How does a binder grip a patch where greasy side chains lie right beside charged ones? The target here, a glutaredoxin from Bacillota, poses that problem. One helix presents a methionine among arginine and lysine side chains, and the neighboring loops add a second methionine and exposed backbone.

The target sequence is: MKDVVIYTSDGCQYCHAAKDYMDENNVKYTEKNISQDQEARKELMKKGHMGVPVTIIGDEEIVGFDQAKLKEALGL

The starting binder, a nanobody numbered sequentially along its chain, is: QVQLVESGGGSVQAGGSLRLSCAASGRTVSDFDMAWFRQAPGKERENVAVILSDDGSTYYAESVKGRFTISRDNAKNTVYLQMNSLKPEDTAVYYCAADSGYRILHRGGEGVDYWGQGTQVTVSS

The two are predicted to dock like this:
């Protein structure tokens, strides 16, 4: 099973939507909330991503809440 | 109360350079994470460059890495965006943003404390 990491922030509606989708499908993920975690914020920016949400599934990086891409990458 | 005023936009041929300025008033730019966003017609506003308040670290969107440089001059209370090797796809309205938290990384800068009025950059092929 591929590791799933999602970068989020406080008050981010698309982040909530992505997490809700994964929760509804019993997907385990690690949340890195950039509002609360300065290292996560810098990590995301070093990757060249300048906004949340970003979902990392193995080698795949999904920008924003794209349910079709999430479904495919997660094998759902 | 903070006001941000952008300047330096204009038209330039592909391969050319421009330097945008964001003059701040009311508070010191070093108290904020400062960012440049841009919005092209029909696209969402996107963050392209950040300078962090804590250590002055700079970060860039992949599409502009190696071409754009953000900097600040605390004596002039101004943040700059040096744009080199410009491409037609860099055409957009560029906005300066200041946020005392992490919201410069919120999509489109949603919830960011302060915005400038924007300055147009047009790159001809």
């Amino acid at each position: 099973m591929k590791d799933v990491v999602i970068y989020t922030s406080d008050g981010c509606q698309y982040c909530h939507a992505a997490k809700d989708y994964m929760d509804e499908n019993n997907v385990k993920y690690t949340e890195k909330n950039i509002s609360q975690d300065q290292e996560a914020r810098k990590e995301l920016m070093k990757k060249g991503h300048m906004g949340v949400p970003v979902t990392i599934i193995g080698d795949e990086e999904i920008v924003g809440f794209d349910q079709a891409k999430l479904k495919e990458a997660l094998g759902l | 109360q903070v006001q941000l005023v952008e300047s330096g936009g204009g038209s330039v041929q592909a391969g050319g350079s421009l330097r945008l300025s964001c003059a701040a008033s009311g508070r010191t730019v070093s108290d904020f994470d400062m960012a440049w966003f841009r919005q092209a017609p029909g696209k969402e506003r996107e963050n392209v460059a950040v300078i962090l308040s804590d250590d002055g670290s700079t970060y860039y969107a992949e599409s502009v890495k190696g071409r754009f440089t953000i900097s600040r001059d605390n004596a002039k209370n101004t943040v700059y965006l040096q744009m080199n090797s410009l491409k037609p796809e860099d055409t957009a309205v560029y906005y300066c943003a200041a946020d005392s938290g992490y919201r410069i990384l919120h999509r489109g800068g949603e919830g960011v404390d302060y915005w400038g009025q924007g300055t147009q950059v047009t790159v001809s092929s």

At the outset, the binder's CDR2 lies against target K42, M45, K46 and M50, while its CDR3 reaches Y14, I34, S35, R41 and V52. All structures and outcomes here come from computer prediction, and none is measured. Each trial is made from, and compared with, the best design so far.

Q: What happens when the binder changes Y to R at position 59, in CDR2, and Y to F at position 102, in CDR3?

A: The pair ranks worse. Y59 originally rests on target K42, M45 and K46, and Y102 on S35 and R41, but the variant cannot be placed reliably. An arginine near two lysines may be repelled, though this trial cannot separate the mutations.

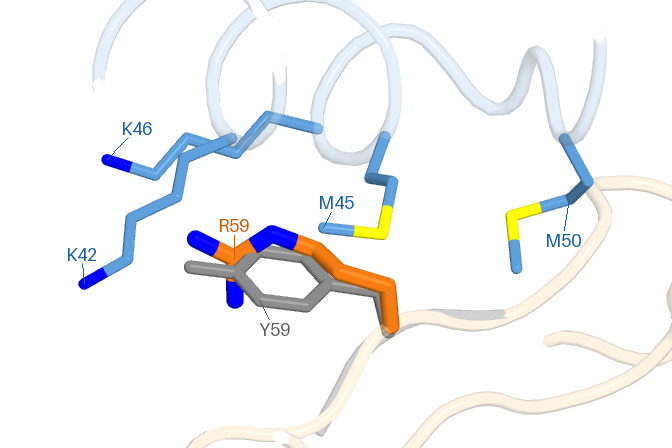
Y to R at position 59, laid onto the earlier pose by target K42, M45, K46 and M50, with the old side chain gray, the new one orange and the target blue. Throughout, dashed lines are the polar contacts of just the one model drawn; only those that persist from model to model count as bonds in the text.

Q: What about Y to D at position 59 alone?

A: The calculation disfavors it. The binding pose again becomes uncertain. A negative charge might seem to suit the target's lysines, but the tyrosine also covers M45, and a short, charged side chain is probably a poor substitute there.

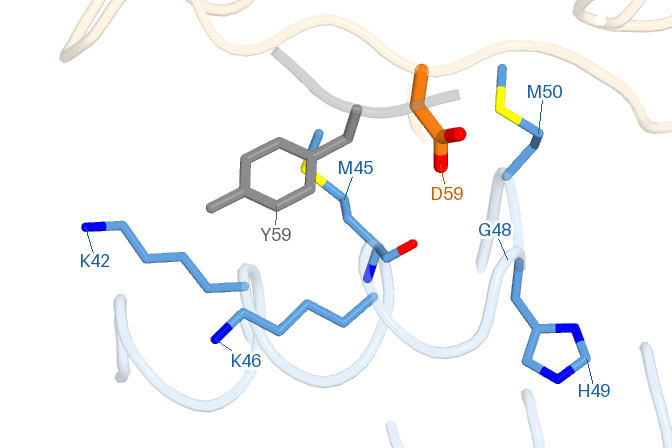
Y to D at position 59, with target K42, M45, K46 and M50.

Q: And Y to F at position 59?

A: It ranks about the same, so the starting design stays. Phenylalanine keeps the packing on target M45 and K46 and lets go of K42. The tyrosine's hydroxyl seems to add little.

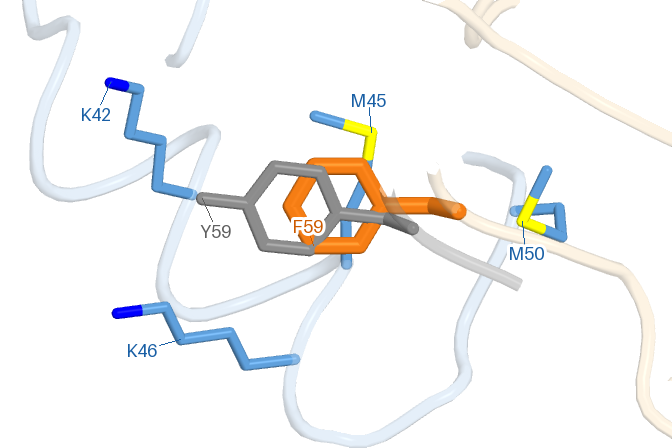
Y to F at position 59, beside target K42, M45, K46 and M50.

Q: How does L to D at position 105, in CDR3, fare?

A: The score is essentially unchanged, and the mutation is not kept. Leucine touches target I34, R41, M45 and M50. Aspartate gives up both methionines but forms a salt bridge with R41, which may offset the loss. The backbone-to-backbone hydrogen bond with target V52 survives.

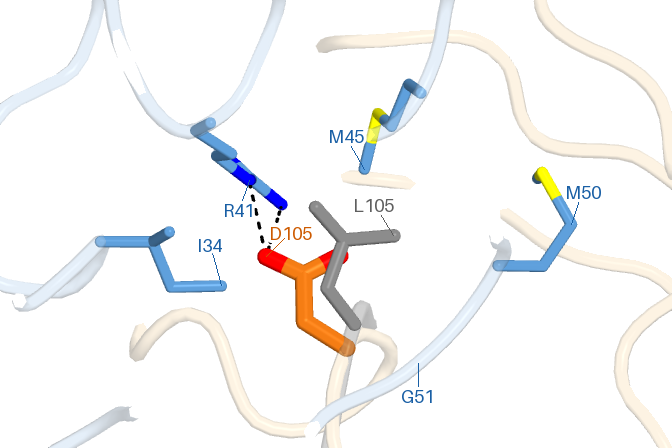
L to D at position 105, with target I34, R41, M45 and M50.

Q: What does L to M at position 105 do?

A: This variant is expected to be a stronger binder and becomes the best design so far. Methionine keeps all of leucine's contacts and adds target L44 and G51. Its longer, unbranched side chain probably fits further in between the helix and the loop.

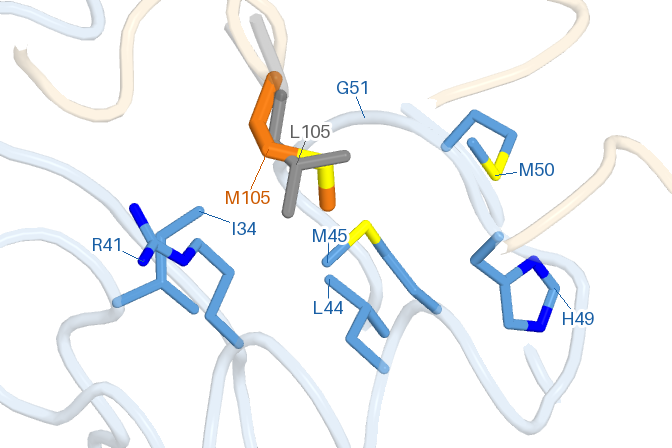
L to M at position 105, among target I34, R41, L44, M45, M50 and G51.

Q: With M105 in place, what comes of Y to L at position 102?

A: It is inferior by the score. The tyrosine in this design lies on target D10 and S35, whereas leucine lies on S35 and R41. Elsewhere, binder D33 loses its salt bridge with R41, and binder L52 its contact with K42. The smaller, branched side chain may shift how the binder sits.

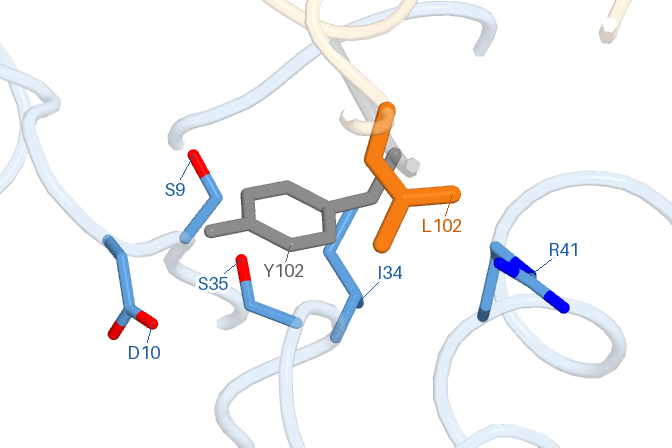
Y to L at position 102, near target D10, S35 and R41.

Q: What is the effect of S to W at position 57, in CDR2?

A: The design ranks far worse. Serine only grazes target K42, and with tryptophan no dependable pose emerges. There may be too little room for so large a ring at this edge.

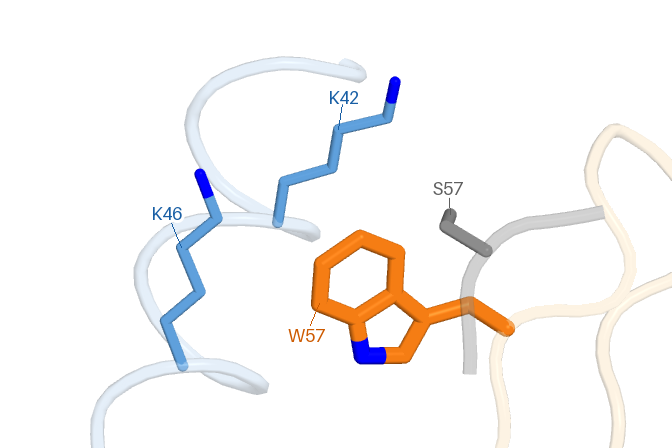
S to W at position 57, with target K42 and K46.

Q: What if Y to N at position 59 comes together with Y to F at position 102?

A: The calculation favors the pair, and both mutations are carried forward. N59 leaves target K42 and K46, hydrogen bonds to the backbone of M45 and H49, and packs against M45, G48 and M50. A small neutral amide is well suited to meeting exposed backbone. F102 trades target D10 for I34 and R41 while keeping S35.

The surroundings also rearrange. Binder L52 moves from K42 to R41, D54 gains a salt bridge with R41, D55 loses its bridge with K42, and H106 reaches target G11. Neither mutation can be credited alone.

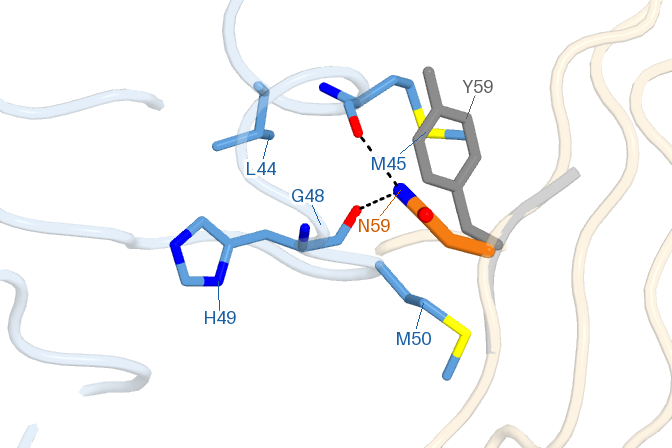
Y to N at position 59, with the old binder laid onto the new pose by target M45, G48, H49 and M50.

Q: From there, how does N to D at position 59 compare?

A: It is expected to be a much weaker binder. No trustworthy pose remains, although the side chain is almost the same shape. Aspartate cannot donate hydrogen bonds as asparagine does, and it would likely put a negative charge against backbone carbonyls.

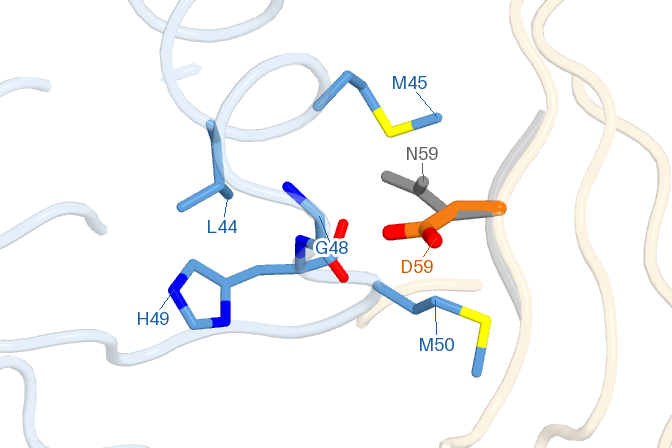
N to D at position 59, laid onto the earlier pose by target M45, G48, H49 and M50.

Q: What follows from V to G at position 50, in CDR2?

A: The result is far inferior by the score. The binder's valine sits against the target's M50, and with glycine the model cannot settle on a pose. Removing the side chain probably leaves a hollow in the nonpolar contact and may loosen CDR2.

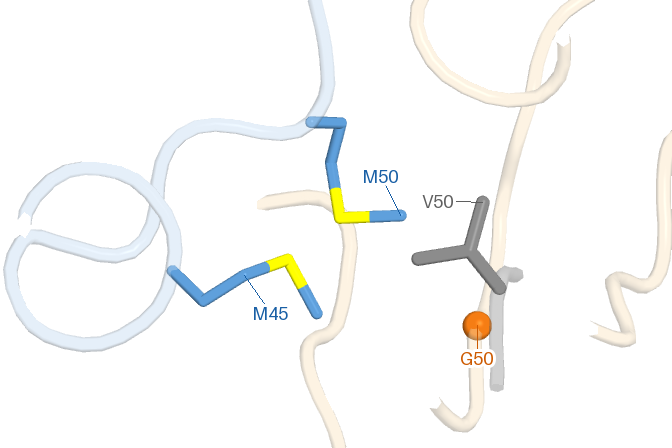
V to G at binder position 50, facing target M45 and M50.

Q: What about N to L at position 59 with E to S at position 110, in CDR3?

A: Together they rank worse. Leucine still packs on target M45, G48 and M50 but cannot make asparagine's hydrogen bonds to the backbone. Position 110 has no lasting contact with the target in either form. The lost bonds are the likelier cause, though an indirect effect of S110 is possible.

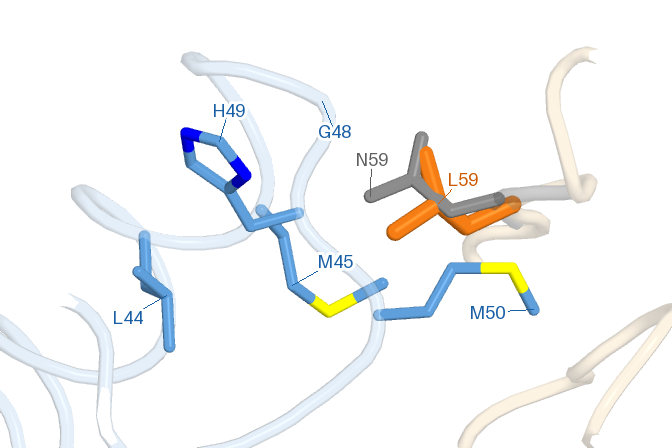
N to L at position 59, with target M45, G48, H49 and M50.

Q: How do S to I at position 57 and M to F at position 105 fare together?

A: This combination is disfavored by the calculation. Position 57 just brushes target M45 before and after. F105 keeps the methionine's contacts with M45, M50 and G51, along with the V52 backbone bond, and adds I34. These contacts do not explain the decline, and either mutation could be responsible.

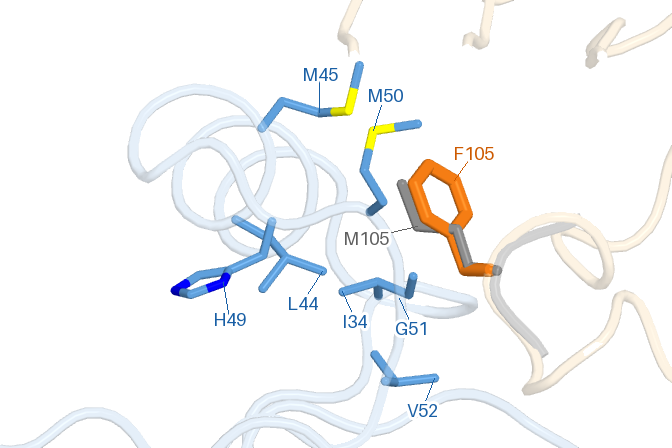
M to F at position 105, among target I34, M45, M50, G51 and V52.

Q: What happens with V to M at position 50?

A: The design ranks far better and is now the best design so far. Valine reaches only target M50, while the new methionine spans target M45 and M50, even as binder N59 gives up its contact with the latter. Taken with the glycine result, this suggests a space that rewards being filled by a long nonpolar side chain.

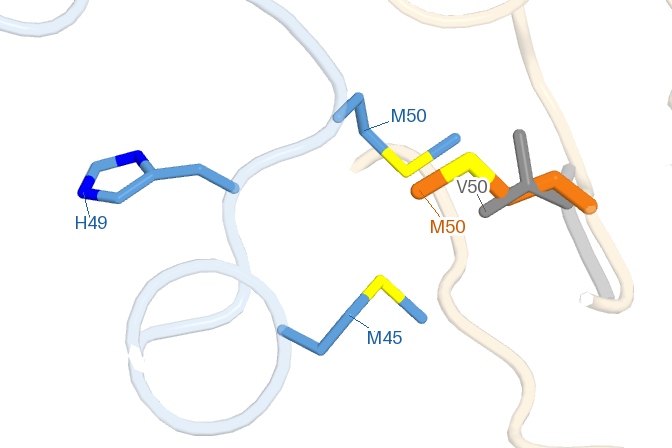
V to M at binder position 50, with target M45, H49 and M50.

Q: On that background, what does L to E at position 52, in CDR2, do?

A: The variant is expected to be a weaker binder. Leucine packs on target R41 and M45. Glutamate still touches M45 and forms salt bridges with R41 and K42, while binder D54 and D55 also gain bridges to K42. Such exposed ion pairs may not repay the cost of replacing a nonpolar side chain with a charge next to M45.

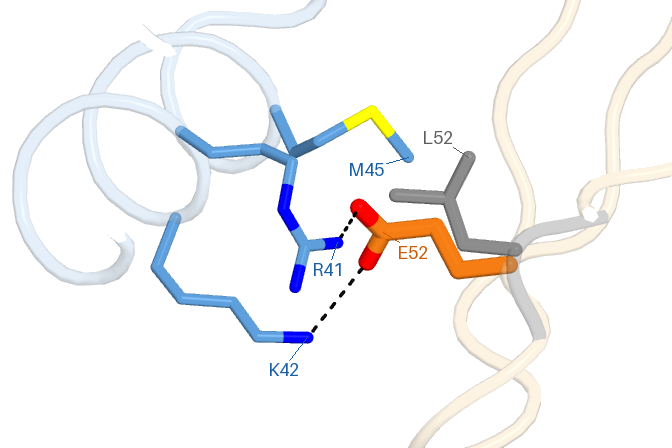
L to E at position 52, beside target R41, K42 and M45.

Q: What comes of F to M at position 102?

A: The calculation shows no clear preference, so phenylalanine stays. Methionine loses target S35 but still packs on R41. An aromatic ring is apparently not essential here.

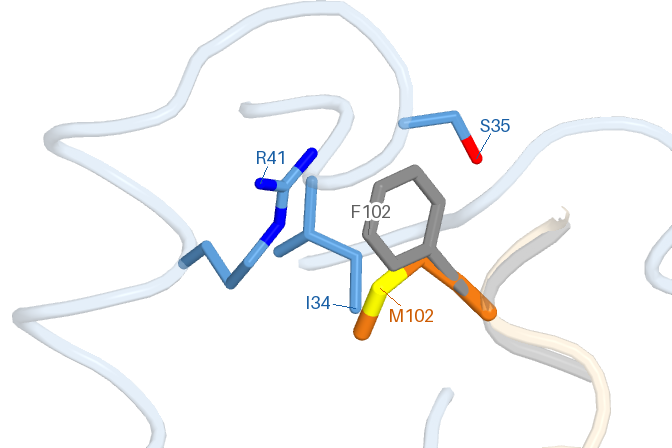
F to M at position 102, near target I34, S35 and R41.

Q: And H to R at position 106, in CDR3?

A: It ranks much worse. Histidine hydrogen bonds to target S9 and packs on C12. Arginine loses both contacts, bonding to the backbone of D10 and touching G11 instead. The compact ring probably fits this loop in a way that the long, charged side chain cannot.

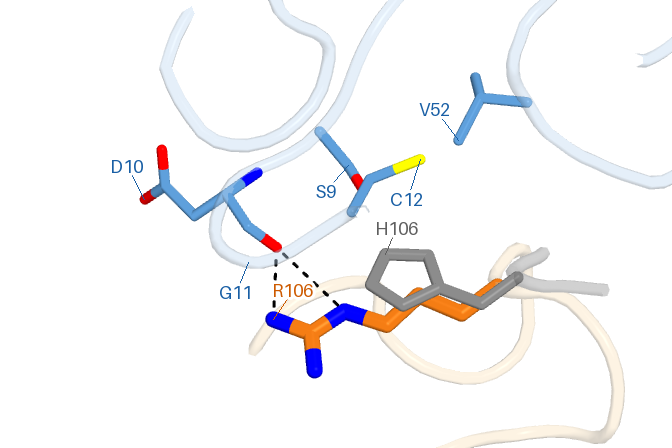
H to R at position 106, with target S9, D10, G11 and C12.

The best design overall carries V to M at position 50, Y to N at position 59, Y to F at position 102 and L to M at position 105. It ranks far better than the start, and its interface is predicted with confidence.

Its sequence is: QVQLVESGGGSVQAGGSLRLSCAASGRTVSDFDMAWFRQAPGKERENVAMILSDDGSTNYAESVKGRFTISRDNAKNTVYLQMNSLKPEDTAVYYCAADSGFRIMHRGGEGVDYWGQGTQVTVSS

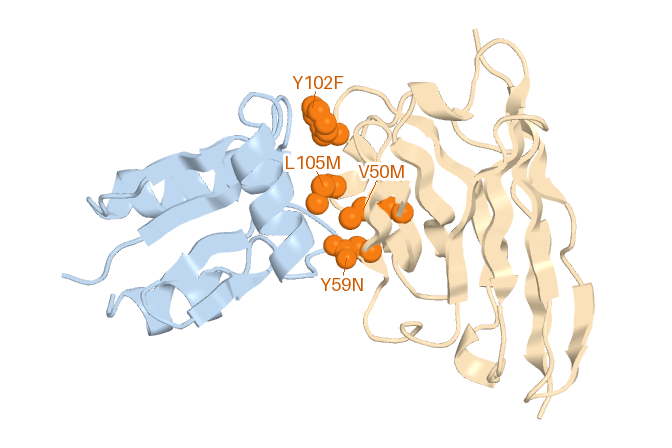
The whole final complex, with the target pale blue, the binder pale orange and the side chains that differ from the start as orange spheres.

The predictions favor a binder that covers the target's two methionines with flexible nonpolar side chains. Methionine at binder position 50 spans target M45 and M50, methionine at 105 reaches L44, M50 and G51, and leucine at 52 lies on R41 and M45. Position 102 accepts phenylalanine or methionine against R41.

Around that core, the favored design places specific polar contacts. N59 meets the backbone of target M45 and H49, H106 bonds to S9, and the backbone at 105 pairs with V52. Binder D54 bridges to target R41, N47 touches M50 and R107 rests on Y14, though none of these three is varied in the trials.

The calculation argues against glycine at 50, glutamate at 52, tryptophan at 57, aspartate at 59, leucine at 102 and arginine at 106. Despite the target's nearby positive charges, none of the added acidic side chains improves the ranking.